# Designing a nanobody against a bacterial Dabb family protein

The target is a bacterial Dabb family protein: MLAEIGRSRITARADPLGSPAMVRHILLLQQRPDATAEEIDACRDGLASLVGPIPGLLDCHWGANVAPVERRDGFTHGFSMDFTDRASLEAYGPHPQHRVVAAKVRATFERVVVFDFEL

The starting nanobody, numbered sequentially along its chain: QVQLQESGGGLVQAGGSLRLSCAASGRTSSVNDYGWFRQAPGKEREFVAAIDWVFGIPYDADSVKGRFAISRDNAKNTVYLQMNSLKPEDTAVYYCAAKVLLGRIDSAKGYNYWGQGTQVTVSS

Backbone model:
């Protein structure tokens, strides 16, 4: 049986059909000092629930920061989302279901950094 | 260390429109939200509208919903407040504000930086 080696993590490729490039949307989050595990889990679950209902939102990956503490700059959690194109990411912002989840994130986390790039 | 400069205020007749601008400069990359607040003589400063710079979500106070619209131009680091169907009770000094931390977007206490304000006067 051949070892599975995932190529999706290491390559960006041109779209051979000329379609708009996919976008990876990454957020780094620093929790409020008194945020509870329940509040944090609600953010995780809320963000994951957006995959399906929101057009062009392809996946969501969430995690606690496992880097050495001195490398974290205080960020406690992060997530990534892949979108079919930049227009789908722009439509995601005001989407009603995203607004509900964003309110939870705003209440639970105090700092955020965003990094978006094309695939 | 964010500077905010409002413009676009003035005198307008009831039913008219104005567009306020807020130019941000300095360490603007740390800002999560921009908001507009207003204060009429003898009244408390009240929330008008805000835009979540990170998530792209606009917010409006109930008293202006449907009449005012907040928007942004990221390239110019500028926030706008389009004010339509203006009423005499909209008369106030309008302040632009910037919020560094997440949290409640409609509370003035969470905003770290403030502009000098611009007067809007709506005549009947």
């Amino acid at each position: 049986m051949l070892a599975e080696i995932g190529r999706s993590r290491i390559t960006a490729r041109a779209d051979p059909l000329g379609s708009p490039a996919m976008v990876r949307h990454i957020l780094l989050l620093q929790q409020r000092p008194d945020a509870t595990a329940e509040e944090i889990d609600a953010c995780r679950d809320g963000l994951a629930s957006l995959v399906g209902p929101i057009p062009g939102l392809l996946d969501c990956h969430w995690g606690a920061n496992v880097a050495p503490v001195e490398r974290r700059d205080g960020f406690t959690h992060g997530f990534s989302m892949d979108f079919t194109d930049r227009a789908s990411l722009e439509a995601y912002g005001p989407h009603p279901q995203h607004r509900v989840v964003a309110a939870k994130v705003r209440a639970t986390f105090e700092r955020v950094v965003v990094f978006d790039f094309e695939l | 260390q964010v500077q905010l400069q409002e413009s676009g205020g003035g005198l307008v007749q009831a039913g008219g429109s104005l567009r306020l601008s807020c130019a941000a400069s300095g360490r603007t990359s740390s800002v999560n939200d921009y908001g507009w607040f207003r204060q009429a003589p003898g009244k408390e400063r009240e929330f008008v509208a805000a835009i979540d710079w990170v998530f792209g979500i606009p917010y409006d106070a109930d008293s202006v919903k449907g009449r005012f619209a907040i928007s942004r131009d990221n390239a110019k680091n500028t926030v706008y407040l389009q004010m339509n169907s203006l009423k005499p009770e909209d008369t106030a000094v309008y302040y632009c504000a910037a919020k560094v931390l997440l949290g409640r977007i409609d509370s003035a206490k969470g905003y770290n930086y403030w502009g000098q304000g611009t007067q809007v006067t709506v005549s009947s």

All structures and binding outcomes here are computed predictions, and none has been measured experimentally.

## Mutant 1: P58K

P58K, in CDR2 of the starting nanobody, is predicted to strengthen binding. The backbone at this position hydrogen-bonds to R99 on a target helix with either proline or lysine present, so the contacts do not explain the gain. Removing the proline ring may let the loop settle more comfortably. This mutant becomes the incumbent.

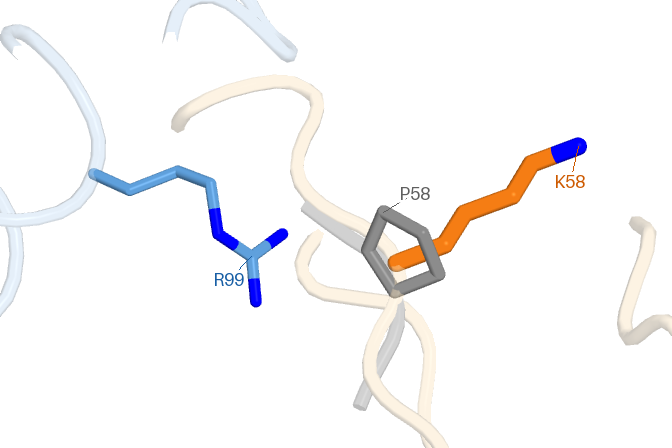
P58K beside target R99, with the old side chain in gray, the new one in orange and the target in blue. These views use one predicted model apiece and draw its polar contacts as dashes; a bond that most other predictions lack is treated as absent in the text.

## Mutant 2: D33A/W53L/R104P

With one replacement in each CDR, D33A/W53L/R104P is expected to enhance affinity over the incumbent. Binder D33 gives up a salt bridge to target R106, which the alanine only grazes, while neighbouring N32 gains a hydrogen bond to that arginine. Binder V54 loses contact with target V114. Positions 53 and 104 make no consistent contact before or after, so any contribution is probably indirect, perhaps through loop shape. The effects cannot be separated, and all three replacements join P58K in the new incumbent.

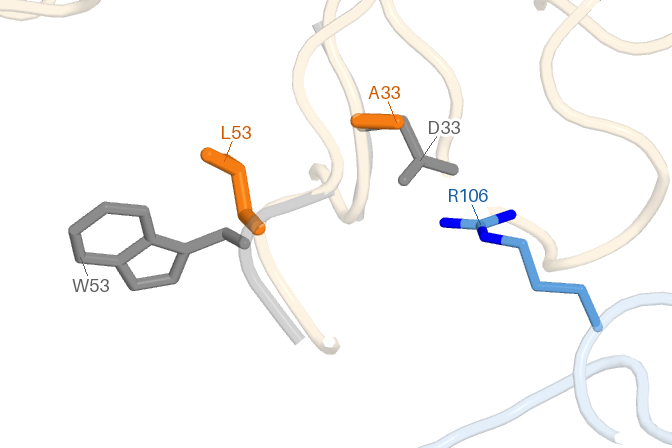
D33A and W53L with target R106.

## Mutant 3: F55G

The modelled interaction gets much weaker with F55G in CDR2. The phenylalanine lies against target L27, on a strand, and the helical residues H98, A102, V105 and R106. Glycine merely brushes target G93 and H98, and binder N32 loses its hydrogen bond to R106. Binder V54 picks up target L27 and V114, and binder I57 reaches H98, but they apparently cannot make up for the missing ring. The incumbent stays.

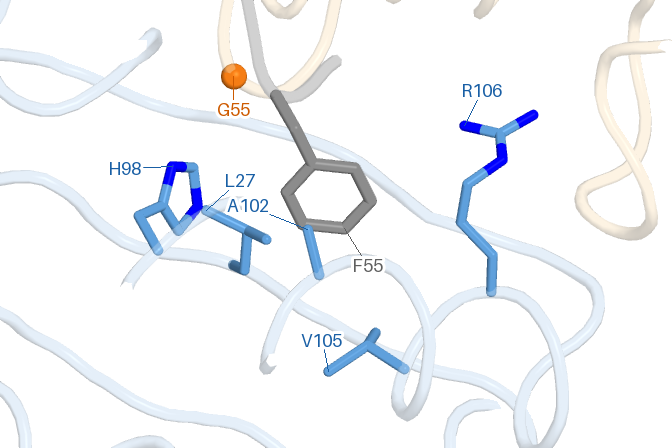
F55G among target L27, H98, A102, V105 and R106.

## Mutant 4: L102V

L102V, in CDR3, ranks far lower than the incumbent and is dropped. The leucine rests against target R106, F109, E110 and V112, with a main-chain hydrogen bond to the E110 backbone. Valine keeps all of this and adds target R111, so the contacts alone do not account for the loss. A shorter, beta-branched side chain may touch the same residues yet fill the space between them less well.

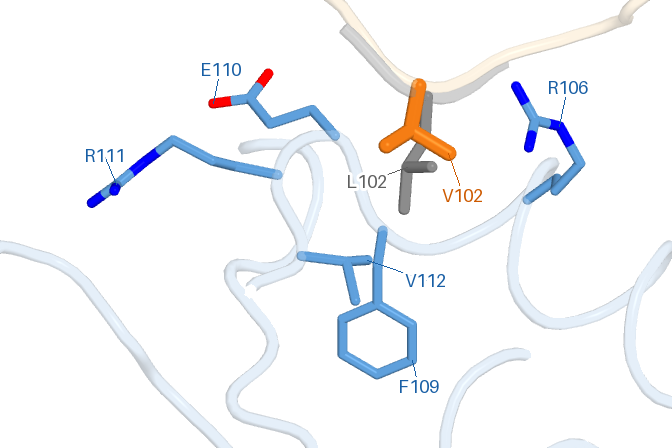
L102V against target R106, F109, E110, R111 and V112.

## Mutant 5: F55D

F55D is predicted to weaken binding severely, and the incumbent is kept. The mutant cannot be placed reliably on the target, leaving no new contacts to interpret. A carboxylate is costly to remove from water, and would probably be poorly compensated beside target L27, A102 and V105, where the phenyl ring sits.

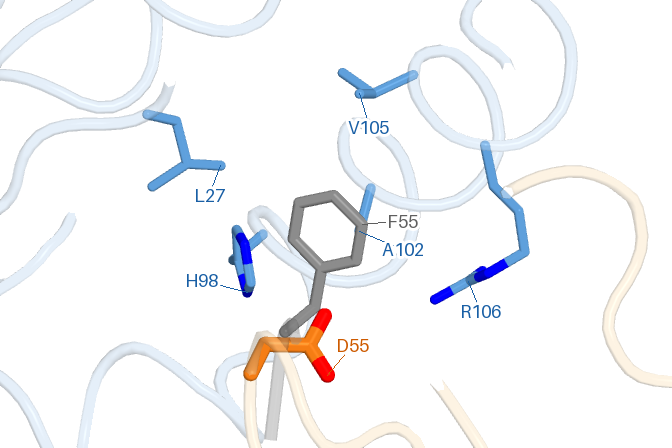
F55D with target L27, H98, A102, V105 and R106.

## Mutant 6: N32K

Predicted binding is essentially unchanged by N32K in CDR1. The asparagine's hydrogen bond to target R106 goes, and the lysine instead lies against target V112 and hydrogen-bonds to its backbone. Binder L101 also gains contact with target E110. This looks like an even trade, and the incumbent retains N32.

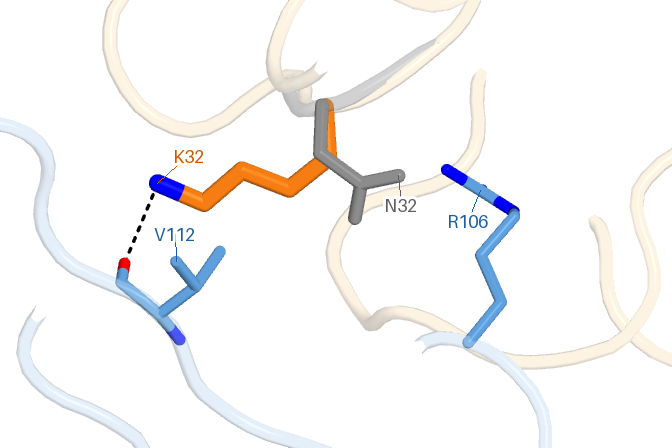
N32K with target R106 and V112.

## Mutant 7: V54N/F55Y/L102R

V54N/F55Y/L102R is expected to reduce affinity greatly and is not carried forward. In the incumbent, V54 and L102 both meet target V112, while F55 spans strand and helix. The mutant has no dependable binding geometry, plausibly because it brings an amide, a hydroxyl and a charge to largely nonpolar contacts. No single replacement can be blamed, so the effect of tyrosine alone at 55 remains open.

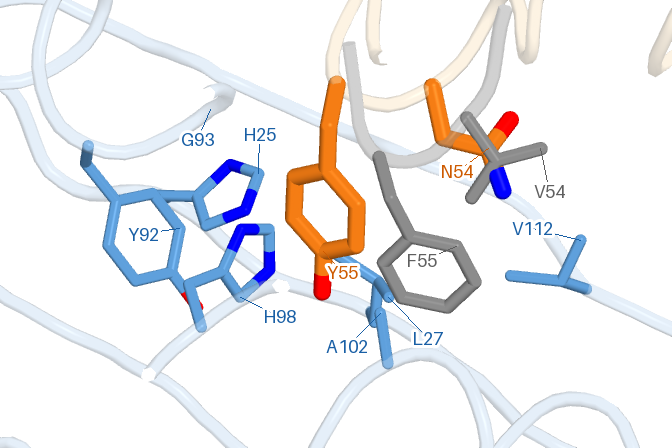
F55Y and V54N laid onto the earlier design's pose, with target H25, L27, Y92, G93, H98, A102 and V112.

## Mutant 8: G103E

With G103E in CDR3, the modelled interaction becomes far weaker. The glutamate retains a backbone hydrogen bond to target R106, but the glycine's main-chain-to-main-chain bond with that residue disappears, as does the bond from binder N32. Glycine allows backbone angles and close approaches that other residues resist, and the loop may need that freedom here. The incumbent stands.

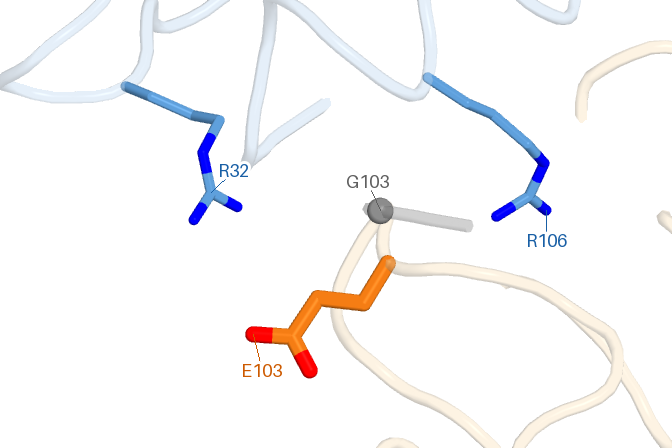
G103E near target R32 and R106.

## Mutant 9: N32S/Y59E/G103D

N32S/Y59E/G103D ranks far below the incumbent and is set aside. Binder S32 still hydrogen-bonds to target R106, now through backbone. In CDR2, E59 exchanges the tyrosine's packing against target R99 for a salt bridge, and binder D103 forms another with target R32. However, the main-chain pairing between position 103 and R106 is lost again. The parallel with G103E makes the loss of glycine a likely cause, although the other replacements may contribute.

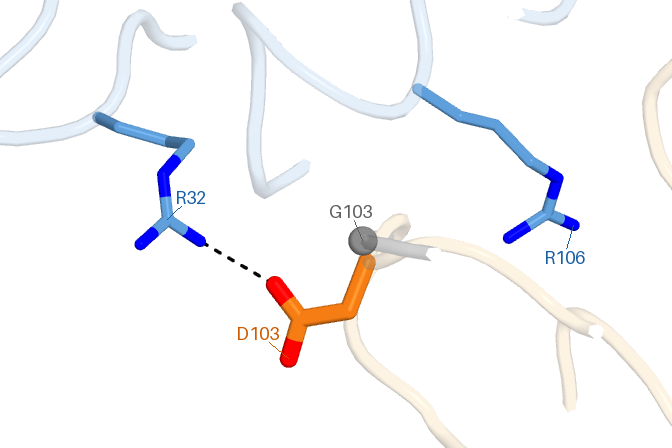
G103D near target R32 and R106.

## Mutant 10: D52N

D52N, in CDR2, is predicted to weaken binding sharply, so D52 stays. The aspartate forms a salt bridge with target R106, and with asparagine the nanobody finds no convincing position on the target. Because these side chains are nearly the same size, charge is the likely explanation. With binder D33 already replaced, this mutant removes the arginine's remaining salt-bridge partner in the nanobody.

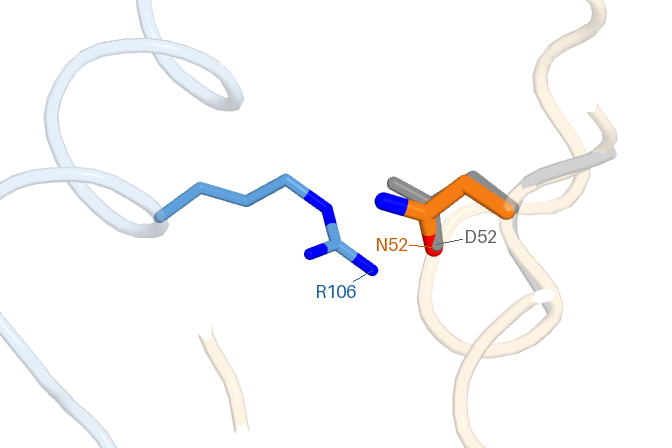
D52N laid onto the earlier design's pose, beside target R106.

## Mutant 11: I105G

A large reduction in affinity is expected from I105G in CDR3. The isoleucine makes only glancing contact with target R106, and glycine makes none that persists. Elsewhere, binder N32 loses its hydrogen bond to R106 and binder F55 loses contact with target L27. These wider changes suggest that I105 supports the arrangement of the binding loops, and the incumbent keeps it.

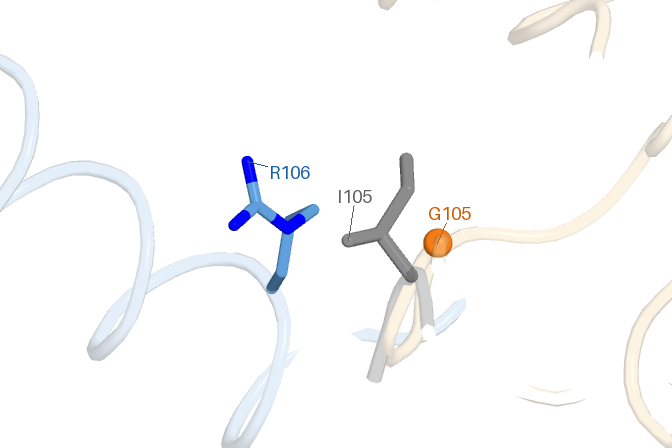
I105G beside target R106.

## Mutant 12: D52G/L102S/G103R

D52G/L102S/G103R makes the modelled interaction much weaker and is discarded. No trustworthy complex emerges, so only the old contacts offer guidance. The replacements remove the carboxylate paired with target R106, the leucine lying against F109 and V112, and the glycine bonded to the R106 backbone. Each position has already been sensitive to a different single replacement, but their shares in this loss are unknown.

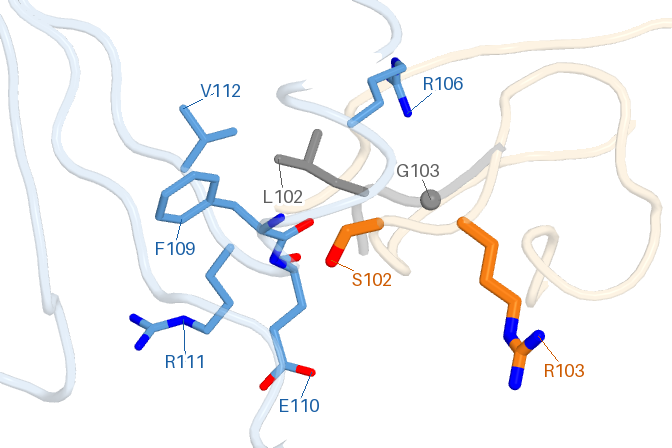
L102S and G103R laid onto the earlier design's pose, with target R106, F109, E110, R111 and V112.

## Mutant 13: F55N

F55N ranks much lower, leaving the incumbent in place. Asparagine keeps contact with target H98 but loses L27, A102, V105 and R106. Since it is neutral, charge alone cannot explain the losses at this position. Glycine, aspartate and asparagine all lack the broad hydrophobic face that the site appears to favor.

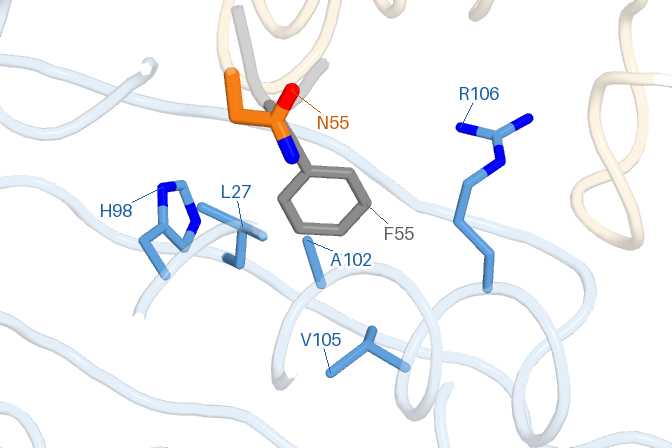
F55N among target L27, H98, A102, V105 and R106.

## Mutant 14: V54T/G56M/G103K

V54T/G56M/G103K is expected to reduce affinity and is not adopted. Threonine preserves the valine's contact with target V112. In CDR2, methionine lies against target L89, Y92 and G93, whereas G56 only skims G93 and P94. Binder K103 keeps a backbone hydrogen bond to target R106 but loses the main-chain pairing, just as the acidic replacements do. The decline is milder than in those mutants, though whether methionine compensates or lysine is better tolerated is unresolved.

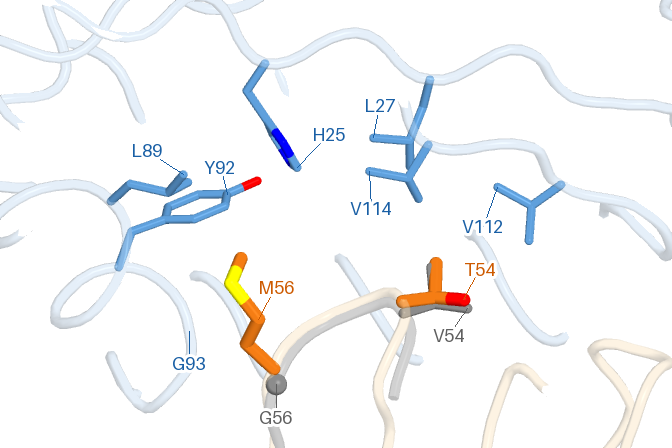
G56M and V54T with target H25, L27, L89, Y92, G93, V112 and V114.

## Mutant 15: F55S

Binding is predicted to weaken greatly with F55S, and the incumbent remains. Serine makes only faint contact with target G93 and H98, giving up the ring's reach from L27 across to A102, V105 and R106. This again points to a need for nonpolar bulk at binder position 55.

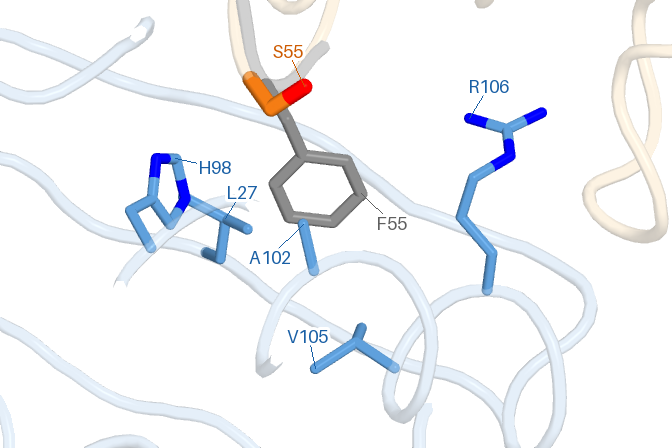
F55S among target L27, H98, A102, V105 and R106.

## Mutant 16: G56Y

G56Y ranks about level with the incumbent. Like the glycine, tyrosine lightly brushes target G93 and P94, and it adds equally tenuous contacts with H25, V114 and D116. Binder N32 gains a backbone hydrogen bond to target R106. There seems to be room for the ring but no snug fit, and G56 is retained.

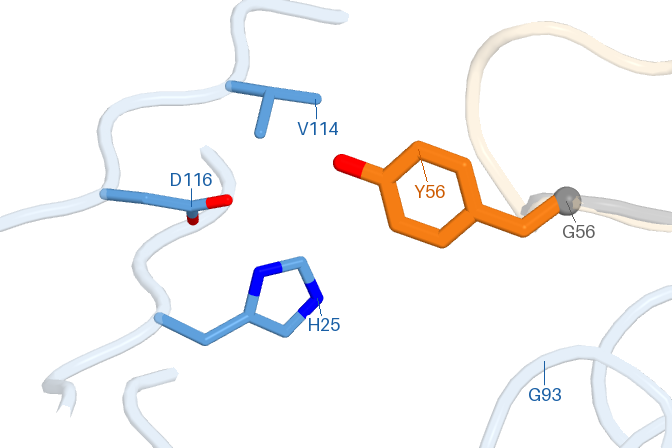
G56Y near target H25, G93, V114 and D116.

## The final design and what the target favors

The best design is mutant 2, which carries D33A/W53L/P58K/R104P. It ranks far higher than the starting nanobody, and its interface is predicted with confidence.

Its sequence is: QVQLQESGGGLVQAGGSLRLSCAASGRTSSVNAYGWFRQAPGKEREFVAAIDLVFGIKYDADSVKGRFAISRDNAKNTVYLQMNSLKPEDTAVYYCAAKVLLGPIDSAKGYNYWGQGTQVTVSS

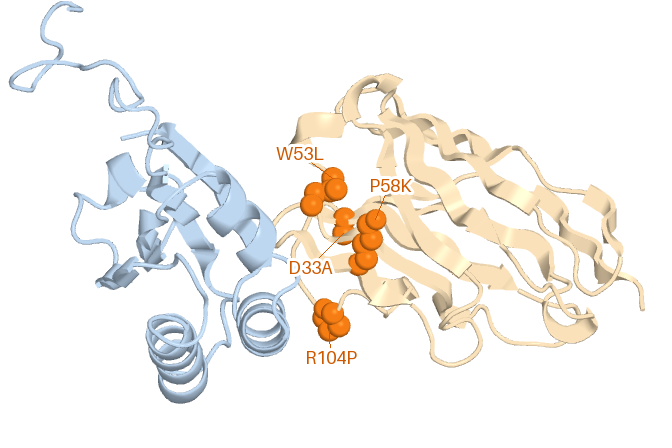
The final complex, with the target in pale blue, the binder in pale orange and the side chains that differ from the start as orange spheres.

The predictions favor a binder organized around target R106, with a carboxylate at binder position 52 for the salt bridge and glycine at 103 for main-chain pairing. Binder N32 also hydrogen-bonds to this arginine, although lysine does about as well through other contacts.

Alongside that polar centre, they favor well-fitted hydrophobic side chains: phenylalanine at binder position 55, between target L27 and the helix, and leucine at 102, against target F109, E110 and V112. Binder V54 adds contact with V112, while I57, Y59 and the K58 backbone engage target R99. Lysine is preferred to proline at 58, A33, L53 and P104 are supported only as a set, and I105 is worth keeping despite its slight direct contact.

The changes to avoid, on these predictions, are small or polar residues at 55, valine at 102, neutralizing D52, glycine at 105 and charged side chains at 103. New contacts elsewhere, even salt bridges, do not restore predicted binding in the mutants that disturb this core.